# Mutational analysis of a nanobody against a bacterial pyrophosphokinase

The target was bacterial 2-amino-4-hydroxy-6-hydroxymethyldihydropteridine pyrophosphokinase.

Target sequence: MEVFEAILALGANLGNPEDTFKKALKFIERDIGEILAVSRYYITAPLNPPDIKEQNDFLNAALSCRTSLPPKKLLTTVLDIEEKLGRKREESVKWGPRVIDIDIISIDNLIINEPGLSVPHPELHHRDFVLVPLKEIKPDFIHPELGLTVDEMLDALNKQGSQLFVKKSLSR

Starting nanobody (VHH), numbered sequentially along the chain: QVQLQESGGGLVQPGGSLRLSCAASGDISRFRIEGWYRQSPGKQRELVATINIVGIPSHVYSVKGRFTISRENAKNAWYLQMNSLKPEDTGVYYCHARDLSLVESWGQGTQVTVSS

This is the structural model for those sequences.
């Protein structure tokens, strides 16, 4: 059985995001594999605050885990965990907002470009709320296609004048 | 600007092997990343494998375990060892590099044909 190291990104802004992350980590360890590292939790600004309703800040984190799941099975398992945690939505909402987002950031140094599955995550180098926690757990990460370090990807965001979302970290 | 030249392509039976070479006209220690791409008939050019400045390789999942990228800095060259070749591996293979200033260089391509 082949074993991979997967890096996953977590995001949540509904209910109690810290409690949501605790539940997600338990499901990940049960259904995906042994957690090797978890970043600090970062408070980040929402992407699109509504005009008439204030959206809560997000909690974001990254983790690495050891898994024997093949990449497509890893994806379906991640989606299943999101659905289990999203059961806290109102029953009258058919396509209600997700309680948690779990993104596959990388799987070893693999490159995957298939419908529904892109690895490394195609937005990885555009998202400070992914890059900041990624640097914490994998400081030597180099993007397998771009050849850029996390610091170089973060510097590119700053030079482009891109919006930065990370405000602070909670614990460690 | 560094010039890149591929070699090692050809006609091979399914299950066979080929070794592609990319020779650079200059010092490849200045490259941030080296790679191999391929273009099958009627398809877009796709990434096959890369090797970064610290020597860590990456491969597209469909070739994992069959293809291996490697580099020889002393010869200003990198390679793609292709084993267990399949008809779907047929295409023009290009070597590619991005230097430390993010300037890209491409080879002219070498044909790989896998047919029974």
């Amino acid at each position: 059985m082949e074993v991979f190291e997967a890096i996953l990104a977590l995001g949540a802004n509904l209910g109690n995001p810290e409690d949501t992350f605790k539940k997600a980590l338990k499901f990940i360890e049960r259904d995906i594999g042994e957690i090797l590292a978890v970043s600090r939790y970062y408070i980040t600004a929402p992407l699109n605050p509504p005009d008439i309703k204030e959206q809560n800040d997000f909690l974001n984190a990254a983790l690495s885990c050891r898994t024997s799941l093949p990449p497509k099975k890893l994806l379906t398992t991640v989606l299943d965990i999101e659905e289990k945690l999203g059961r806290k939505r109102e029953e009258s909402v058919k396509w209600g907002p997700r309680v948690i987002d779990i993104d596959i950031i990388s799987i070893d140094n693999l490159i995957i470009n298939e419908p529904g599955l892109s690895v490394p995550h195609p937005e990885l180098h555009h998202r400070d709320f992914v890059l900041v926690p990624l640097k914490e757990i994998k400081p030597d990460f180099i993007h397998p296609e771009l050849g850029l370090t996390v610091d170089e990807m973060l510097d590119a965001l700053n030079k482009q004048g891109s919006q930065l979302f990370v405000k602070k970290s909670l614990s460690r | 600007q560094v010039q890149l030249q591929e070699s090692g392509g050809g006609l091979v039976q399914p299950g066979g092997s080929l070794r592609l070479s990319c020779a650079a006209s200059g010092d490849i220690s200045r490259f941030r990343i080296e790679g191999w791409y391929r273009q099958s008939p009627g398809k877009q050019r796709e990434l096959v494998a890369t090797i970064n400045i610290v020597g860590i390789p990456s491969h597209v999942y469909s070739v994992k375990g069959r293809f291996t990228i490697s580099r020889e800095n002393a010869k200003n060259a990198w390679y793609l060892q292709m084993n267990s070749l399949k008809p779907e591996d047929t295409g023009v293979y290009y070597c590619h590099a991005r230097d430390l200033s993010l300037v890209e260089s491409w080879g002219q391509g070498t044909q790989v044909t896998v047919s029974s």

All structures and binding effects described here were computed, and none was measured.

## CDR1 and CDR2

The first mutant carried I56T in CDR2, where the isoleucine only grazed target N109. Predicted engagement of the target intensified, and this mutant became the incumbent, the design on which further mutations were built. T56 made the same marginal contact, so the contacts did not explain the gain, although a polar side chain may suit a position so little involved in packing.

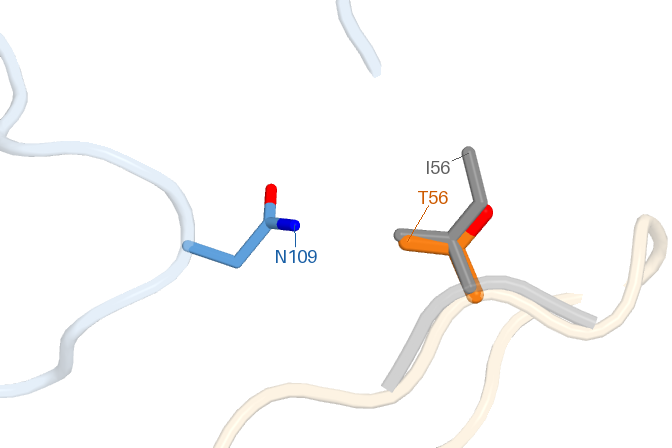
I56T beside target N109, with the old side chain in gray, the new one in orange and the target in blue. In every panel, a dashed line is a polar contact in that particular model; only those that persist from model to model count as bonds in the text.

I33D replaced a CDR1 isoleucine that lay against target E145, L146 and G147. With this mutation, the complex was predicted to be far less stable, and I33 was kept. No reliable binding mode emerged. Aspartate probably fitted poorly because it exchanged nonpolar packing for a negative charge near target E145.

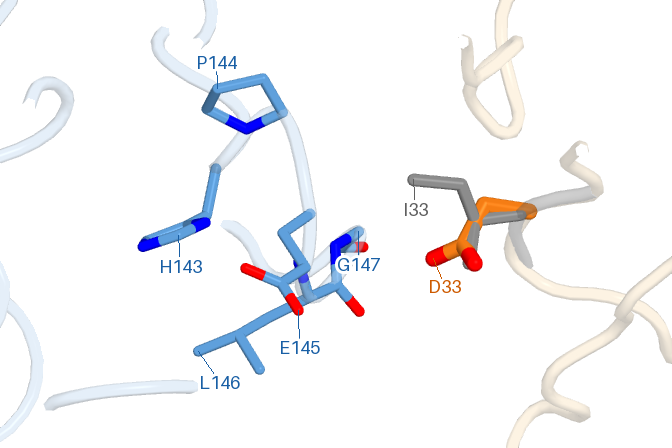
I33D superimposed on the earlier design's pose, with target H143 to G147.

R32G removed a CDR1 side chain that rested on target G147 and L148 and formed a salt bridge with target E152. The computed effect was strongly unfavorable, and the mutation was dropped. G32 made no lasting contact, and binder I33 lost its packing against target E145. The arginine seemed to supply both a complementary charge and support for its neighbor, and glycine may also have loosened the loop.

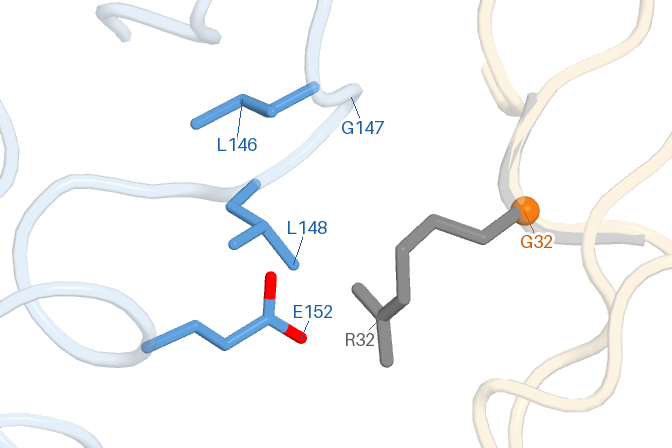
R32G with target L146, G147, L148 and E152.

T50Y altered a CDR2 threonine that was hydrogen-bonded to the backbone of target P144. With tyrosine there, the binder was expected to fall far short of the incumbent, so T50 stayed. Y50 leaned on target E145 but lacked the hydrogen bond, and binder I33 lost contact with target E145 and G147. New hydrogen bonds from binder R32 and S58 to the target backbone did not compensate, suggesting that the large ring disturbed a site suited to a short hydroxyl side chain.

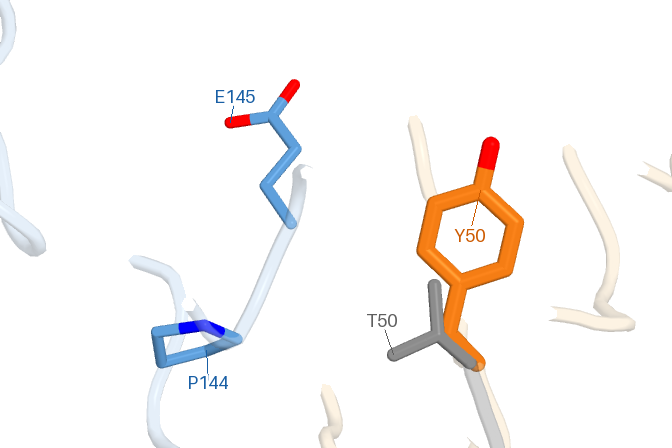
T50Y with target P144 and E145.

## CDR2 around position 58

Binder S58 was hydrogen-bonded to the backbone of target N109 and sat against target N109 and P144. In the S58D mutant, predicted engagement waned sharply, and the incumbent stood. The mutant could not be placed on the target with confidence. A carboxylate is costly to desolvate and cannot donate a hydrogen bond as serine does, which may account for the loss.

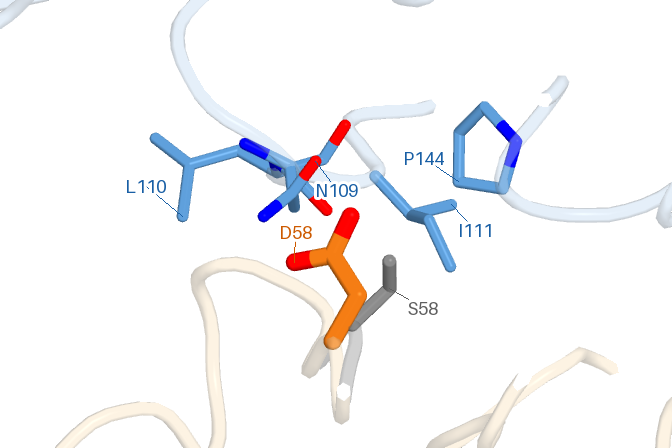
S58D overlaid on the earlier pose, with target N109, L110, I111 and P144.

S58H put an imidazole ring in place of the same serine, next to target N109 and P144. The modelled complex was much less stable, and the mutation was rejected. Again no dependable pose was found. Histidine can donate a hydrogen bond, so the size and reach of the side chain probably mattered as well.

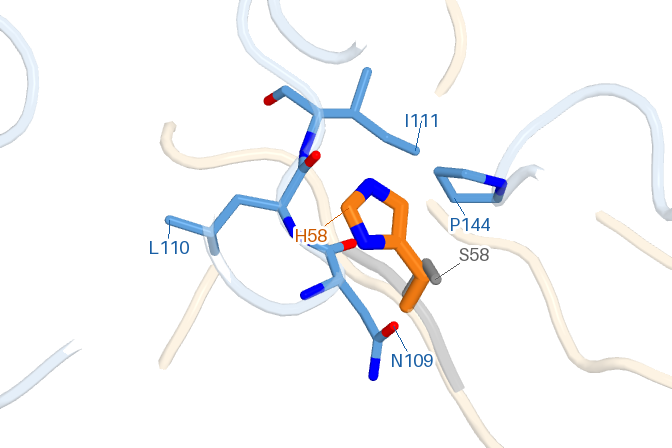
S58H overlaid on the earlier pose, with target N109, L110, I111 and P144.

The next mutant combined N52P, at a CDR2 asparagine that touched target I142, with S58I, at the serine bonded to target N109. The pair was computed to be highly unfavorable and was not retained. Its binding geometry was uncertain. Proline may have strained the loop, and isoleucine had no hydroxyl to offer, but their effects could not be separated.

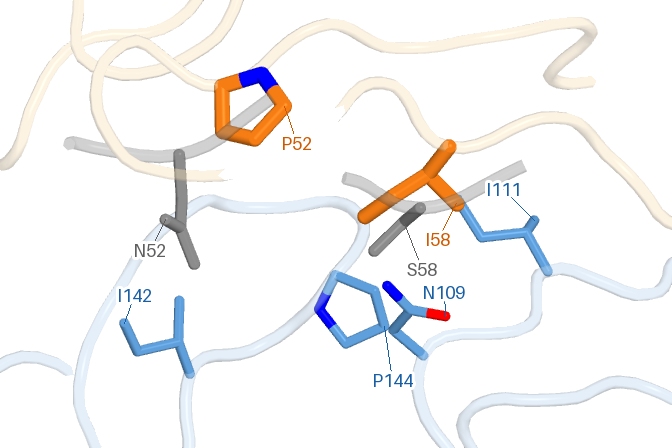
S58I and N52P with target N109, I111, I142 and P144.

S58W introduced a bulky indole where the serine met target N109 and P144. A binder carrying it was predicted to underperform the incumbent by a wide margin, and S58 was kept. No convincing pose resulted. Together with the aspartate and histidine mutants, this pointed to a close approach to the target backbone that favored a small hydrogen-bonding residue.

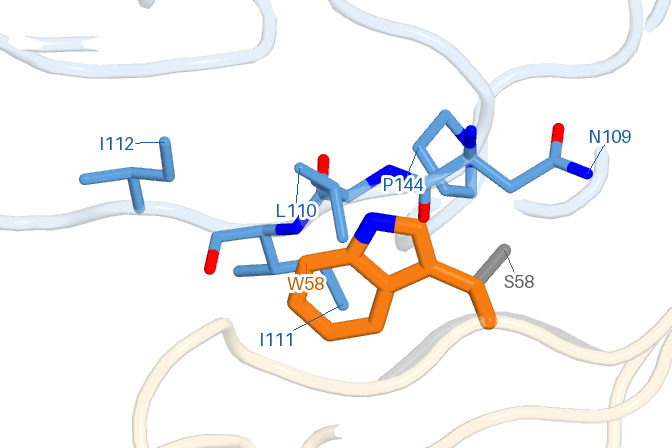
S58W overlaid on the earlier pose, with target N109 to I112 and P144.

## The target loop from I142 to T149

I33L changed the branching of the CDR1 side chain lying on target E145, L146 and G147. Predicted engagement strengthened, and the mutant, now carrying I56T and I33L, became the incumbent. L33 touched the same target residues, while binder S58 no longer packed against target P144. No new contact explained the gain, but leucine's shape may have followed the target loop more closely.

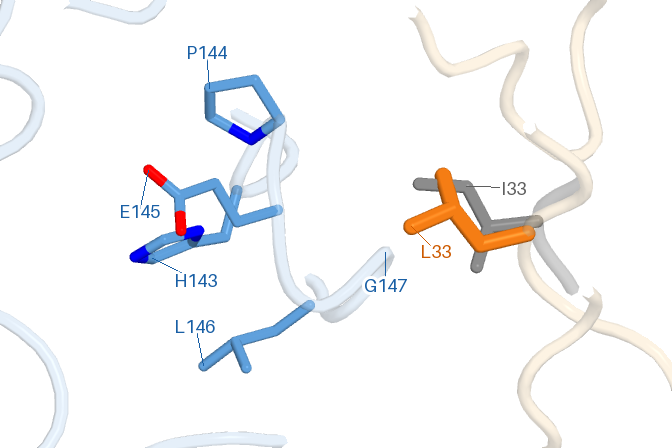
I33L with target H143 to G147.

L33Y and S58Y together replaced the leucine on target E145 to G147 and the serine bonded to target N109. With both tyrosines, the complex was expected to be far less stable, and neither was adopted. The mutant had no well-defined pose. Crowding at binder position 58 would be consistent with the earlier substitutions there, but either mutation could have been responsible.

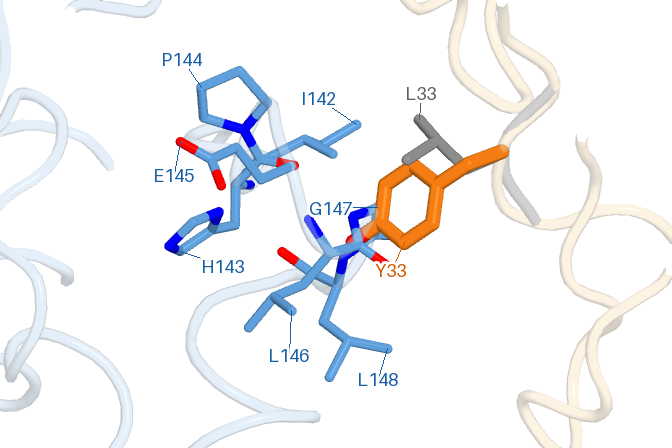
L33Y overlaid on the earlier pose, with target I142 to L148.

N52K, at the asparagine touching target I142, was paired with R98G in CDR3, where the arginine hydrogen-bonded to the backbone of target E145 and lay against target L146. The predicted effect was strongly unfavorable, leaving the incumbent in place. No trustworthy pose was obtained. Loss of the arginine's contacts and a poor fit of charged lysine beside nonpolar target I142 were both plausible causes.

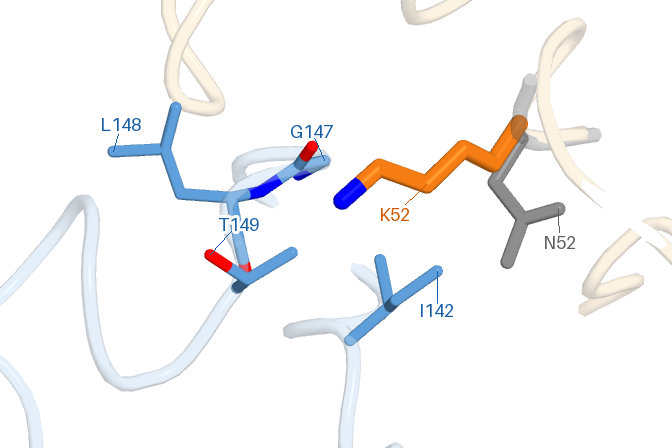
N52K overlaid on the earlier pose, with target I142, G147, L148 and T149.

## CDR3 and the neighboring loops

L33I restored isoleucine at the contact with target E145 to G147, and the accompanying L100F replaced a CDR3 leucine that touched target E152. With both included, the binder was predicted to trail the incumbent, and the pair was discarded. I33 reached only target G147, and F100 found no steady partner. Binder R98 and L102 lost their packing on the target loop, although binder R32 and S58 gained contacts. Undoing I33L probably contributed, so the effect of phenylalanine remained unclear.

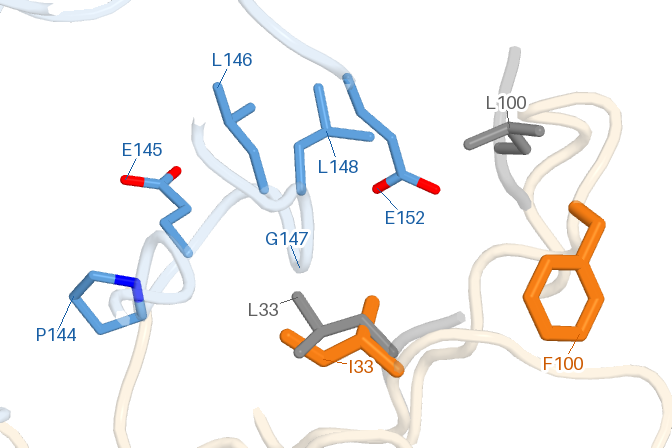
L33I and L100F with target P144 to L148 and E152.

L100I made a smaller change to the leucine resting on target E152. Predicted engagement persisted essentially unchanged, and the incumbent was retained. I100 merely brushed target L148 and E152, which suggested that close packing at this position contributed little.

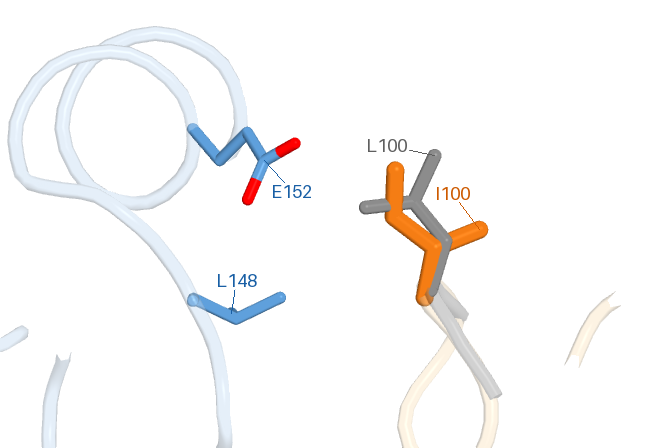
L100I with target L148 and E152.

L33Y was then tested alone, replacing the leucine that spanned target E145, L146 and G147. The complex was predicted to be far less stable, so L33 stayed. Y33 touched only target L146. Binder R98 shifted its hydrogen bond from the backbone of target E145 to that of L146 and lost its packing there, while binder L100 parted from target E152. The ring was apparently too large to fit without displacing CDR3 contacts.

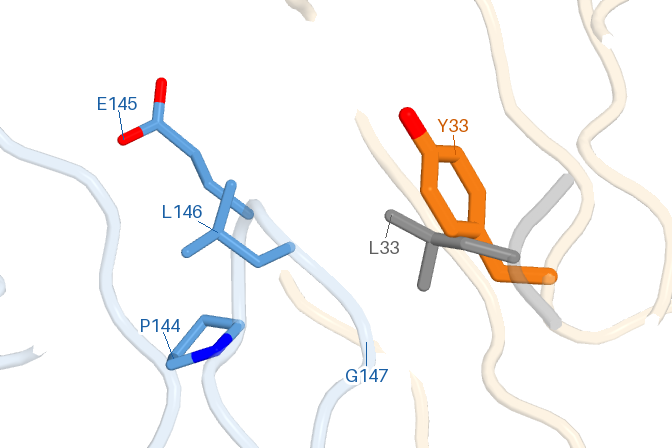
L33Y with target P144, E145, L146 and G147.

R98P removed the arginine that bonded to the backbone of target E145 and lay against target L146. The computed effect was unfavorable, and R98 was kept. P98 made no persistent contact. Binder L100 lost target E152 and binder L102 lost target L146 and L148, though binder S58 regained target P144. The arginine probably helped hold CDR3 against the target, and proline may also have altered the loop's shape.

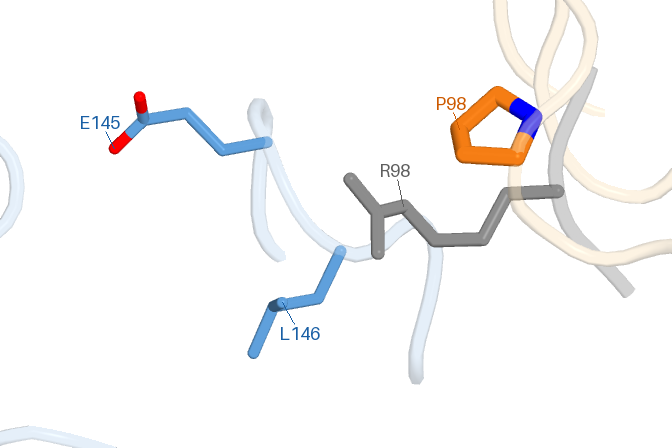
R98P with target E145 and L146.

L33V shortened the side chain on target E145 to G147, while S58M lengthened the one bonded to target N109. A binder with both was expected to perform far below the incumbent, and neither was carried forward. Its placement on the target was unresolved. Valine may have lacked reach and methionine may have been too long, but neither was tested alone.

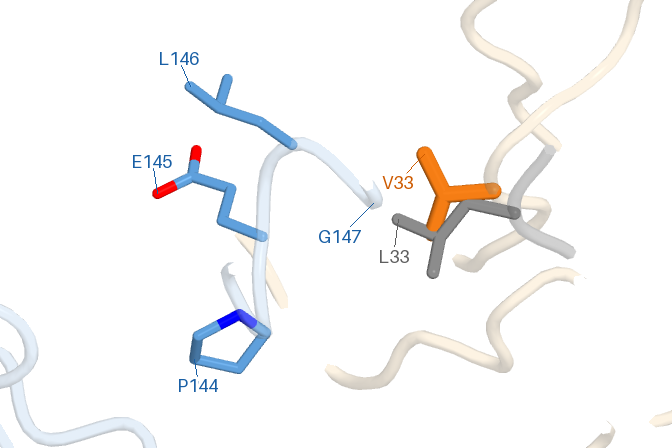
L33V with target P144, E145, L146 and G147.

I53F, at a CDR2 isoleucine with no stable target contact, was combined with L100I, at the leucine touching target E152. Predicted engagement intensified, and the double mutant became the incumbent. F53 packed against target I142, while I100 again only skimmed target L148 and E152. Because L100I alone had been about neutral, the gain most likely came from the phenylalanine reaching a hydrophobic surface that the binder's isoleucine had missed.

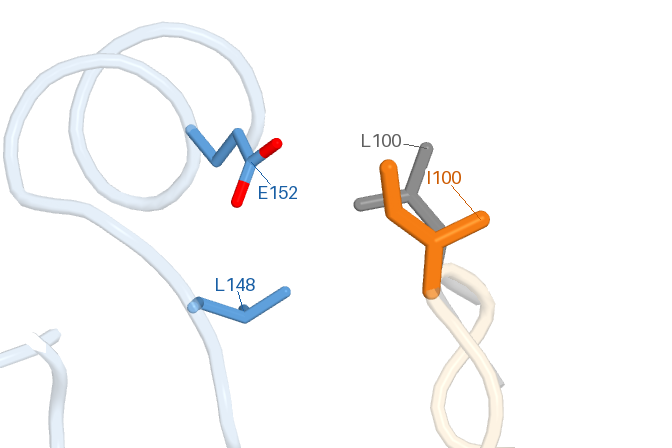
L100I with target L148 and E152.

## The whole interface

The best design carried I33L, I53F, I56T and L100I. It was predicted to bind far better than the starting nanobody, and its interface was modelled with confidence.

Final sequence: QVQLQESGGGLVQPGGSLRLSCAASGDISRFRLEGWYRQSPGKQRELVATINFVGTPSHVYSVKGRFTISRENAKNAWYLQMNSLKPEDTGVYYCHARDISLVESWGQGTQVTVSS

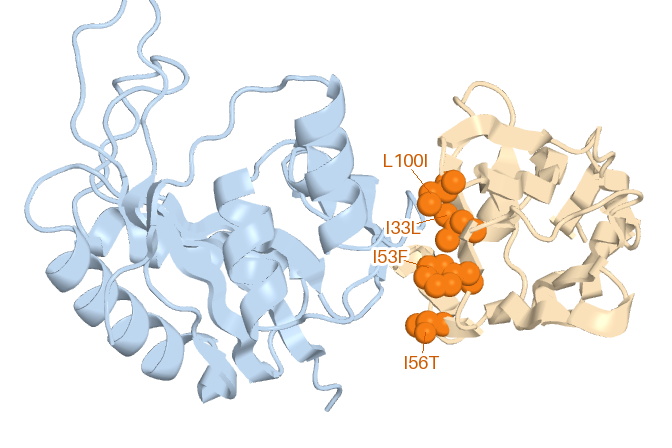
The final complex, with the target in pale blue, the binder in pale orange and the side chains that differ from the start as orange spheres.

The predictions favored a binder that held two parts of the target. On the target's I142 to L148 loop and nearby E152, they favored arginine at binder position 32 for the salt bridge, leucine at 33 for close nonpolar packing, and T50 and R98 for hydrogen bonds to the backbone. Phenylalanine at binder position 53 appeared to help by joining binder N52 and V54 around target I142, while binder L102 covered target L146 and L148.

Along target N109 to I112, the predictions favored a small hydroxyl side chain, serine, at binder position 58. Binder H59 and Y61 paired backbone to backbone with target I111, binder L47, V60 and Y61 added nonpolar packing, and binder K64 formed a salt bridge with target E2. These supporting residues were never mutated, so their importance was inferred from the structure alone.

Among the lightly engaged binder positions, threonine was preferred to isoleucine at 56, and either leucine or isoleucine served at 100. The predictions argued against aspartate or tyrosine at 33, tyrosine at 50, larger or charged residues at 58, and replacing R32 with glycine or R98 with proline.